The starting design is a nanobody that sits against immunity protein 35 from Kordia, gripping it mainly with its CDR2 and CDR3 loops. The structures are computed, and so is every outcome, which comes from comparing predicted interfaces rather than from an experiment.

Target sequence, possibly a single domain of the protein: MLTDKEMLEIAKKYLKKMEEEKAQELGQETFNELMIHKTVEKPLGNVYYFCIKLFYETLDHKYRINATPFLVEKERRRVLHFGTHYDSDQQYEDYKNGDYVTSLHSFWYLDEDRYSHK

Starting binder sequence: EVQLVESGGGLVQPGGSLRLSCAASGVTSSINGMGWFRQAPGKGREFVATHTRSNYDERTNYADSVKGRFTISRDNAGNSVYLQMNSLRAEDTAVYYCLFVDLDGSRGGRFLDYWGQGTQVTVSS

Backbone model:
Amino acid sequence: MLTDKEMLEIAKKYLKKMEEEKAQELGQETFNELMIHKTVEKPLGNVYYFCIKLFYETLDHKYRINATPFLVEKERRRVLHFGTHYDSDQQYEDYKNGDYVTSLHSFWYLDEDRYSHK
Amino acid sequence: EVQLVESGGGLVQPGGSLRLSCAASGVTSSINGMGWFRQAPGKGREFVATHTRSNYDERTNYADSVKGRFTISRDNAGNSVYLQMNSLRAEDTAVYYCLFVDLDGSRGGRFLDYWGQGTQVTVSS
Repeated sequence: MLTDKEMLEIAKKYLKKMEEEKAQELGQETFNELMIHKTVEKPLGNVYYFCIKLFYETLDHKYRINATPFLVEKERRRVLHFGTHYDSDQQYEDYKNGDYVTSLHSFWYLDEDRYSHK
Repeated sequence: EVQLVESGGGLVQPGGSLRLSCAASGVTSSINGMGWFRQAPGKGREFVATHTRSNYDERTNYADSVKGRFTISRDNAGNSVYLQMNSLRAEDTAVYYCLFVDLDGSRGGRFLDYWGQGTQVTVSS
């Protein structure tokens, strides 16, 4: 089982992955630095909430993004990134109960740098 | 629902001081940001100072134009934020708005913004 420190390190790597993907999408060298601003401990692992660091520091609307939280599981080196369609706490419960519908990009596997639906 | 009440504005001479207060009611999350923005006539609303808190830390930040003159703080017992404004200048004249942002994010990661109605600060000889 992963420790809180190990899960946090995975979460930070996922933030860097997202920064890189967003920069590429926008055709830029870099994107705004992301940071974790909330962590919720759950039976399956930790759920991380994030934002642009400059939004956290200034609350200026120009740095605001629609960022859904993601789960790092205790038993796997992967991220499940929740969708935008409904409440993230309910999405966690649906996942825990085997009722969550995933997409091709729902899971990110750290060691392979690979997205998957399962 | 969060409601905000600002107070403490007024007329002051250059070099003077004012203390703004903003009381938030209906707050349900301890992970939030509060701050002050200001709007001078004919200008857009601009960042002045913020205080944010999360699982990881508490931070303050200031616009360059007010660093060293303004200090943001919160009370320990409630959800009030204060702005101590010293060495006031004519260019500080504006309506000052309190902002509260619920950083809980549980509703699909969306932050909820609440604004006060503003308090006028006038710095004039």

Residues are numbered sequentially along each chain, not by an antibody scheme. CDR2 lies against a target helix carrying Tyr56, Glu57 and Thr58, and reaches the strand from Ile36 to Thr39. CDR3 meets the same strand and forms salt bridges, from binder Asp104 to target Lys38 and from binder Asp113 to target Arg64. Several nonpolar binder side chains gather around the target's Leu59. Swaps are always made in the binder, and each variant is compared with the parent, the best design up to that point.

What does Ser54Gly do in CDR2? It is expected to help. The serine packs against the target's His37 and Tyr56 and hydrogen bonds to that tyrosine. Glycine gives up the packing and bonds to the tyrosine through its backbone, while the binder's own Tyr56 loses a hydrogen bond to target Thr39. The contacts alone do not explain the gain, though glycine's flexibility may let the loop settle more comfortably. This variant becomes the parent.

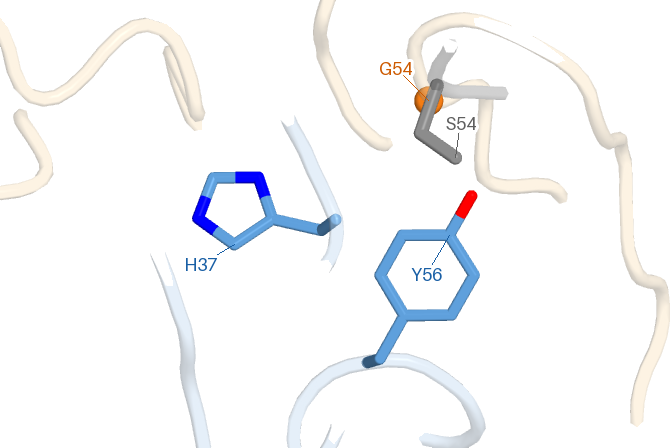
Ser54Gly beside target His37 and Tyr56, with the old side chain in gray, the new one in orange and target residues in blue. Here and below, any dashes link polar atoms that lie close in one sampled model; only those that persist from model to model count as bonds in the text.

How does Gly35Leu + Thr52Ser + Phe111Trp fare? The result is a large predicted loss, and the parent stays. In the parent, Gly35 of CDR1 has no steady contact with the target, Thr52 bonds to the backbone of target Tyr56, and Phe111 of CDR3 rests against target His37, Cys51 and Phe55. The variant cannot be placed reliably. Added bulk at 35 or 111 could be responsible, but the swaps cannot be judged separately.

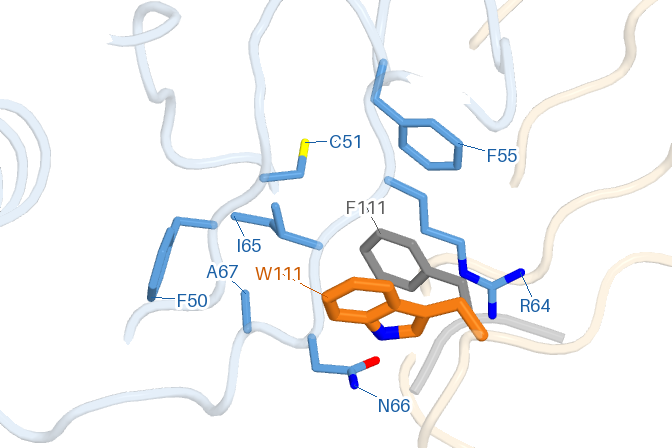
Phe111Trp, with the variant laid onto the parent's pose, among target residues including Cys51, Phe55 and Arg64.

And Ile31Asp + Gly105Arg + Phe111Leu? This variant comes out behind in the prediction and is dropped. It puts a charge where Ile31 of CDR1 packs on target Lys38, adds a long side chain where Gly105 grazes target Tyr49, and removes the ring at 111. No dependable binding arrangement emerges, so it is unclear which change matters.

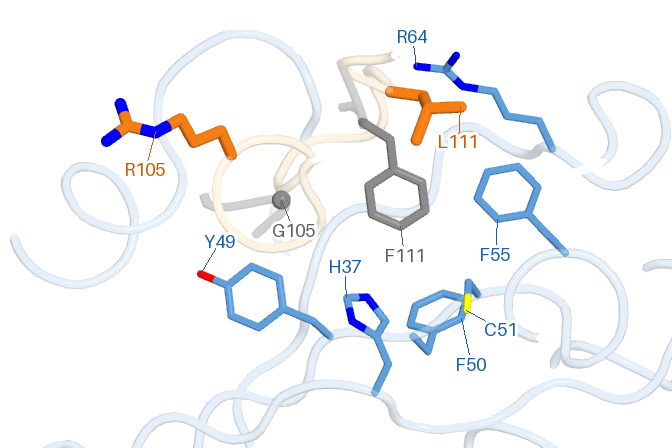
Phe111Leu and Gly105Arg, with the variant laid onto the parent's pose, near target His37, Tyr49, Cys51 and Phe55.

What happens with Asp57Glu in CDR2? The modelled interaction gets weaker, so the aspartate stays. It packs on and hydrogen bonds to the target's Tyr56, whereas the glutamate variant's position on the target is uncertain. Since the charge is the same, the likely issue is fit, with the extra methylene carrying the carboxylate too far.

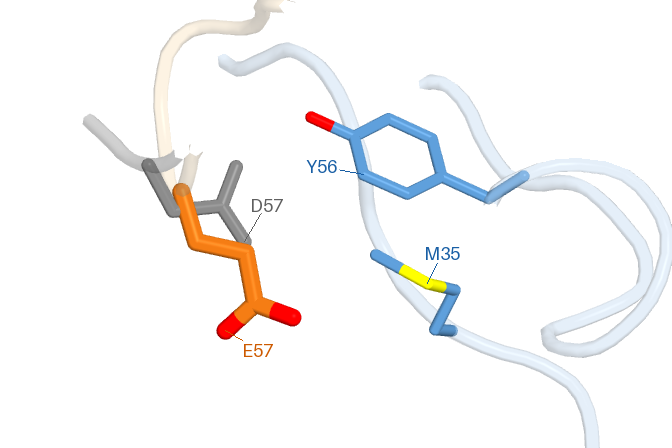
Asp57Glu near target Met35 and Tyr56.

What about Gly105Phe in CDR3? It is expected to hurt badly and is not kept. The glycine only brushes target Tyr49, and with phenylalanine the complex has no trustworthy pose. A nearby aromatic ring is no guarantee of stacking: there may be too little room, or the loop may need a backbone shape that glycine allows.

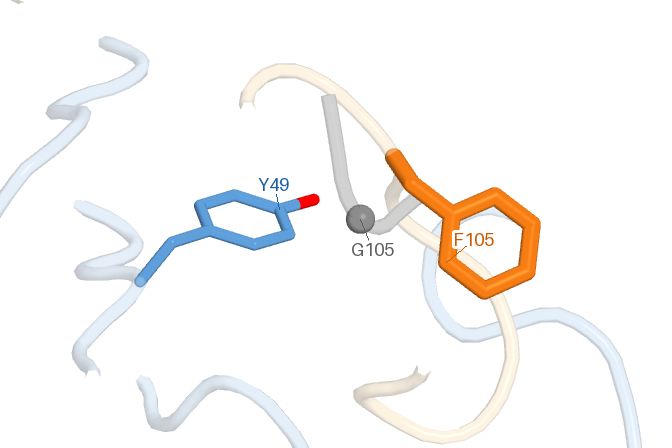
Gly105Phe beside target Tyr49.

Does Phe111Ser make a difference? The prediction is about level, and the parent is retained. Phenylalanine packs on target His37, Cys51 and Phe55 and makes a backbone hydrogen bond to Arg64, while serine just skims Arg64. The ring therefore seems to contribute less than its contacts suggest, which also cautions against blaming the earlier losses on its removal alone.

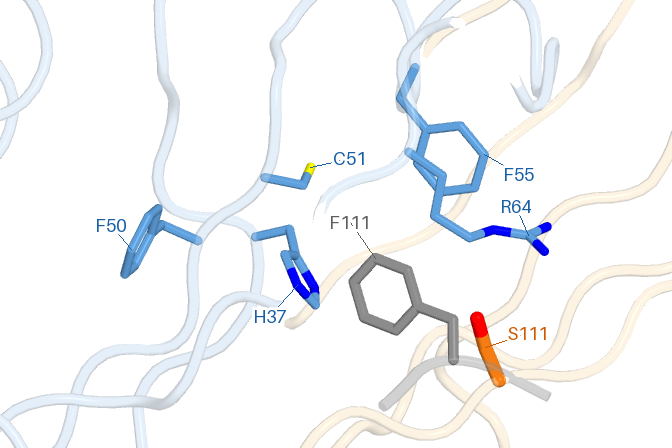
Phe111Ser among target His37, Phe50, Cys51, Phe55 and Arg64.

How does Leu103Phe compare in CDR3? It is a predicted loss, so the leucine remains. That residue packs on the target's Tyr56 while its backbone bonds to His37, linking the helix and the strand. The phenylalanine variant finds no convincing placement, perhaps because a broad, rigid ring fits this junction poorly.

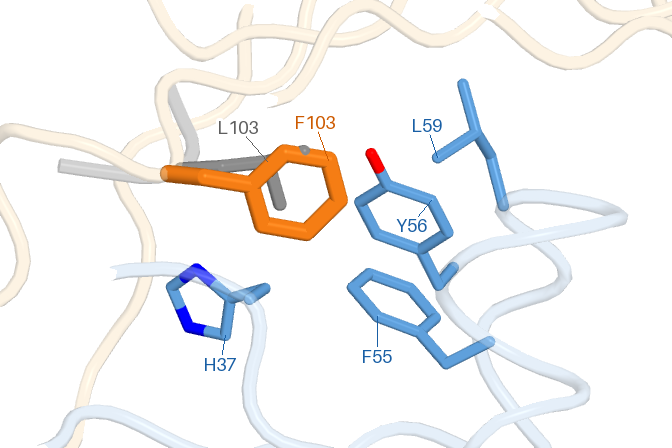
Leu103Phe near target His37, Phe55, Tyr56 and Leu59.

What does Thr52Ser do by itself in CDR2? It comes out ahead in the prediction and joins the parent. Serine keeps the hydrogen bond to the backbone of target Tyr56 and the packing against that residue, losing only the contact with Leu59. The hydroxyl appears to be the useful part, and dropping the methyl may ease the fit. The same swap was in a losing trio earlier, which shows how a combination can hide a helpful change.

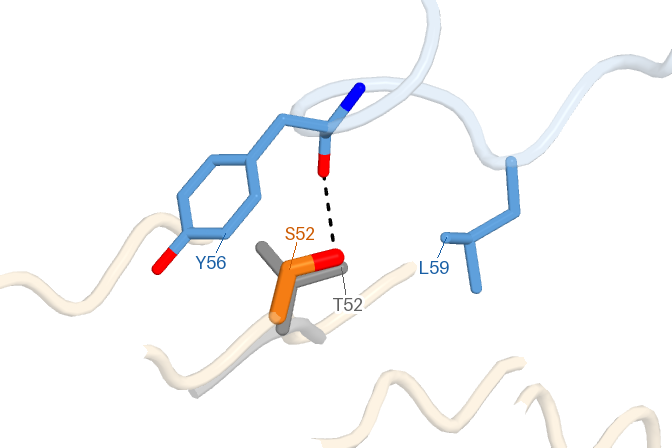
Thr52Ser beside target Tyr56 and Leu59.

What follows from Asp113Glu in CDR3? The modelled interaction gets stronger, and the swap is carried forward. Aspartate makes only the salt bridge to target Arg64. Glutamate keeps it, packs against Arg64 and His61, and hydrogen bonds to the histidine, so extra reach seems to suit this target loop. Elsewhere, binder Leu103 now touches target Phe55, Gly109 gains a backbone hydrogen bond with target Ala67, and Phe111 trades its bond to Arg64 for packing.

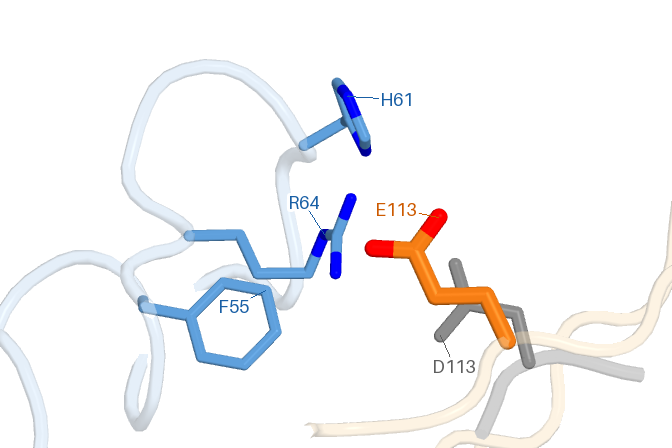
Asp113Glu with target Phe55, His61 and Arg64.

Where does Gly108Asp in CDR3 lead? It is expected to hurt, and the glycine stays. Glycine lightly touches target Asn66, Thr68 and Thr84, and aspartate only brushes the two threonines, finding no partner for its charge. Binder Asn61 also loses its hydrogen bond to the backbone of target Glu57, and Phe111 its packing on Arg64, suggesting that the disturbance spreads beyond the swapped residue.

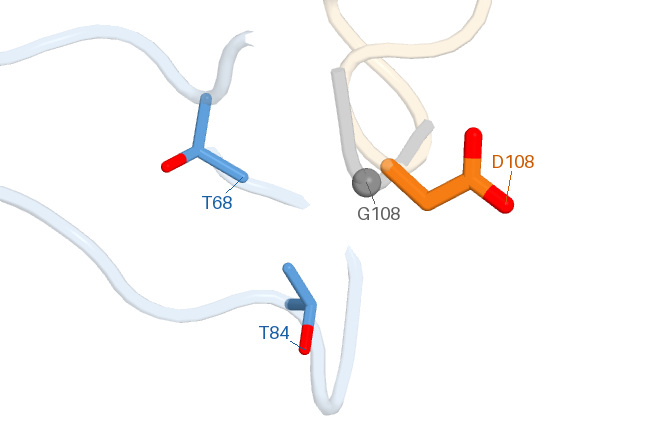
Gly108Asp near target Thr68 and Thr84.

How about Asp57Tyr? This variant falls far behind in the prediction and is set aside. Like the parent's aspartate, the tyrosine packs on target Tyr56 and bonds to it through the backbone. The damage shows elsewhere: binder Asn55 loses its backbone bond with target His37 and its packing on Lys38, and Asn61 again lets go of Glu57. Together with the glutamate result, this suggests that larger side chains at 57 unsettle CDR2.

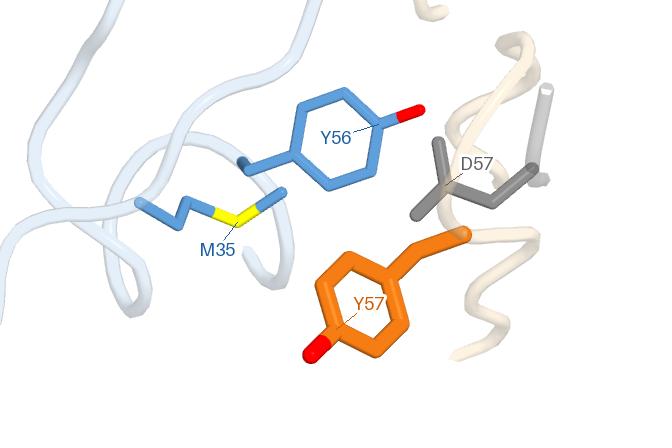
Asp57Tyr near target Met35 and Tyr56.

What comes of Gly105Val + Gly109Asn + Phe111Glu in CDR3? The modelled interaction gets much weaker, leaving the parent in place. None of the new residues holds a steady contact, so Gly109's backbone bond with target Ala67 and Phe111's packing both go, as does the bond from binder Asn61 to target Glu57. New packing by binder Asp104, Arg107 and Leu112, on target Lys38, Asp87 and Arg64 respectively, does not compensate. Losing the glycines may reshape the loop, but no single swap can be blamed.

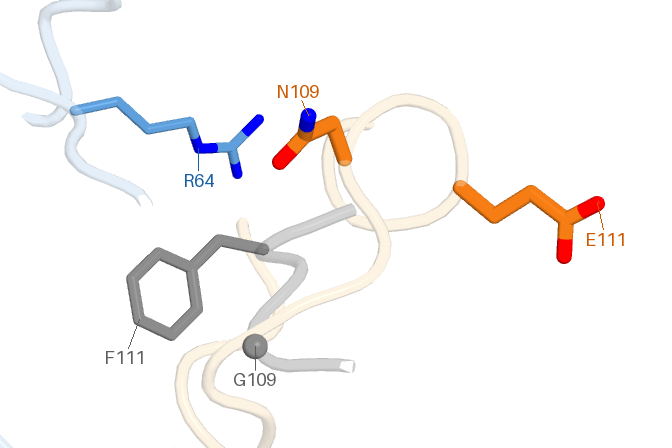
Phe111Glu and Gly109Asn near target Arg64, with the parent laid onto the variant's pose.

How does Asn55Ser + Arg59Lys + Leu112Tyr turn out? It is a predicted gain, and all three swaps enter the parent. In CDR2, Ser55 keeps the asparagine's hydrogen bonds to the backbones of target His37 and Thr39 and its packing on Lys38. Lys59 still packs on target Tyr56 and Glu57, giving up arginine's salt bridge to Glu57 but also its close approach to the like-charged Lys53. Position 112 in CDR3 has no steady contact before or after, and the binder's Tyr56 regains its bond to target Thr39. Reduced repulsion or a better-seated CDR2 could explain the gain, though the credit belongs to the set.

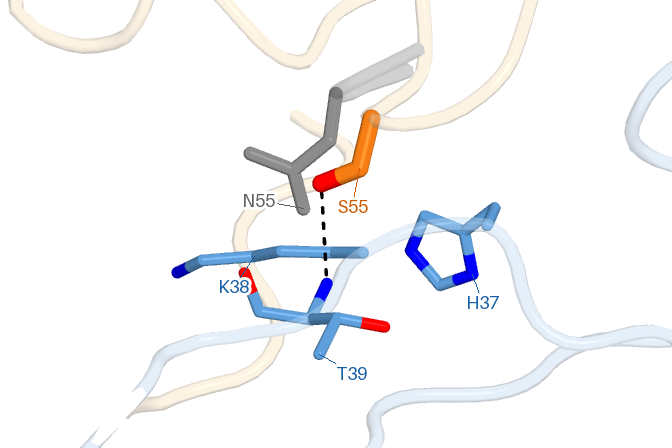
Asn55Ser beside target His37, Lys38 and Thr39.

What is the effect of Ser52Pro + Leu103Tyr + Phe111Trp? The combination is expected to hurt severely and is discarded, with no reliable pose to inspect. Proline removes the hydroxyl that probably bonds to the backbone of target Tyr56. Tyrosine adds a ring where Leu103 fits against target Phe55 and Tyr56, and tryptophan enlarges the side chain next to Cys51. Any of these might contribute.

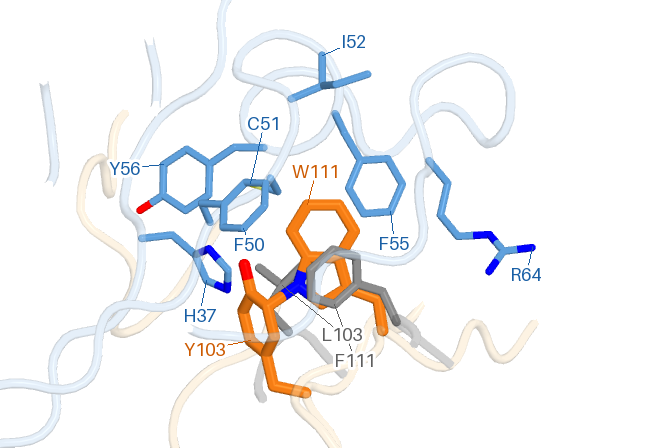
Phe111Trp and Leu103Tyr, with the variant laid onto the parent's pose, near target residues including His37, Cys51, Phe55 and Tyr56.

And Ser106Lys in CDR3? The modelled interaction is essentially unchanged, so the serine stays. Lysine loses serine's packing on target Tyr49 but preserves the backbone hydrogen bonds to Ser88. That attachment needs no particular side chain, which probably explains the tolerance.

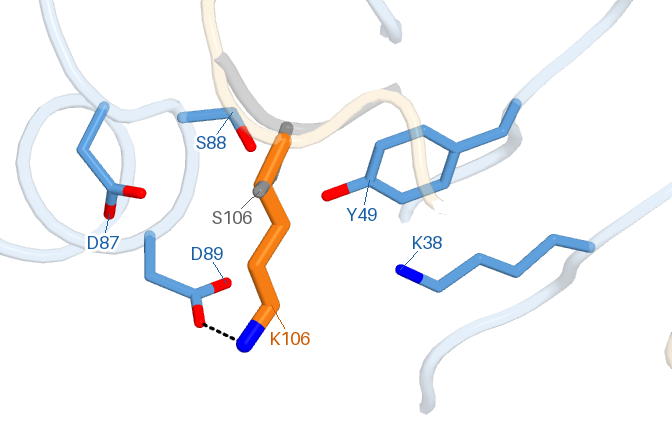
Ser106Lys among target Lys38, Tyr49, Asp87, Ser88 and Asp89.

The best design overall carries Thr52Ser + Ser54Gly + Asn55Ser + Arg59Lys + Leu112Tyr + Asp113Glu. It comes out far ahead of the start in the prediction, with a confidently modelled interface.

Final binder sequence: EVQLVESGGGLVQPGGSLRLSCAASGVTSSINGMGWFRQAPGKGREFVATHSRGSYDEKTNYADSVKGRFTISRDNAGNSVYLQMNSLRAEDTAVYYCLFVDLDGSRGGRFYEYWGQGTQVTVSS

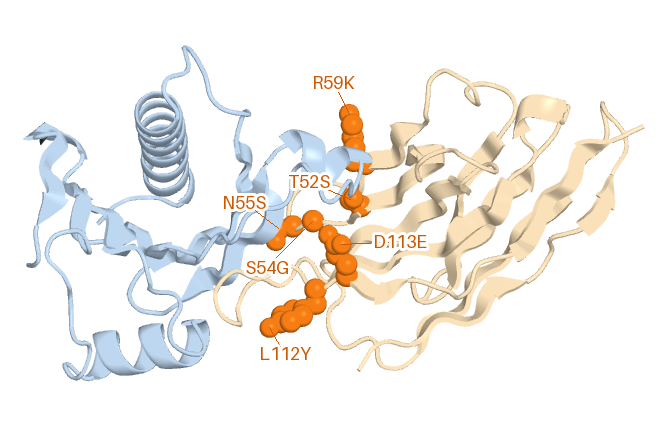
The final complex, with the target in pale blue, the binder in pale orange and side chains that differ from the start as orange spheres.

For this target, the predictions favor a compact CDR2 against the helix around Tyr56 and the strand from His37 to Thr39. On the binder, that means a small hydroxyl at 52, glycine at 54 and a short aspartate at 57, with Ser55 and Lys59 supported only as part of a set. The hydrogen bond from binder Asn61 to the backbone of target Glu57 looks worth preserving, since several losing variants lack it.

In CDR3, they favor leucine at 103 against target Phe55 and Tyr56, and glutamate at 113 to reach target His61 and Arg64. Binder Asp104 pairing with target Lys38, and Leu99 and Val101 covering target Leu59, also carry the modelled interface, though none was varied. Positions 106 and 111 tolerate lysine and serine respectively, without a predicted gain. The changes to avoid are larger side chains at 57, aromatic rings at 103 or 105, and aspartate in place of the glycine at 108.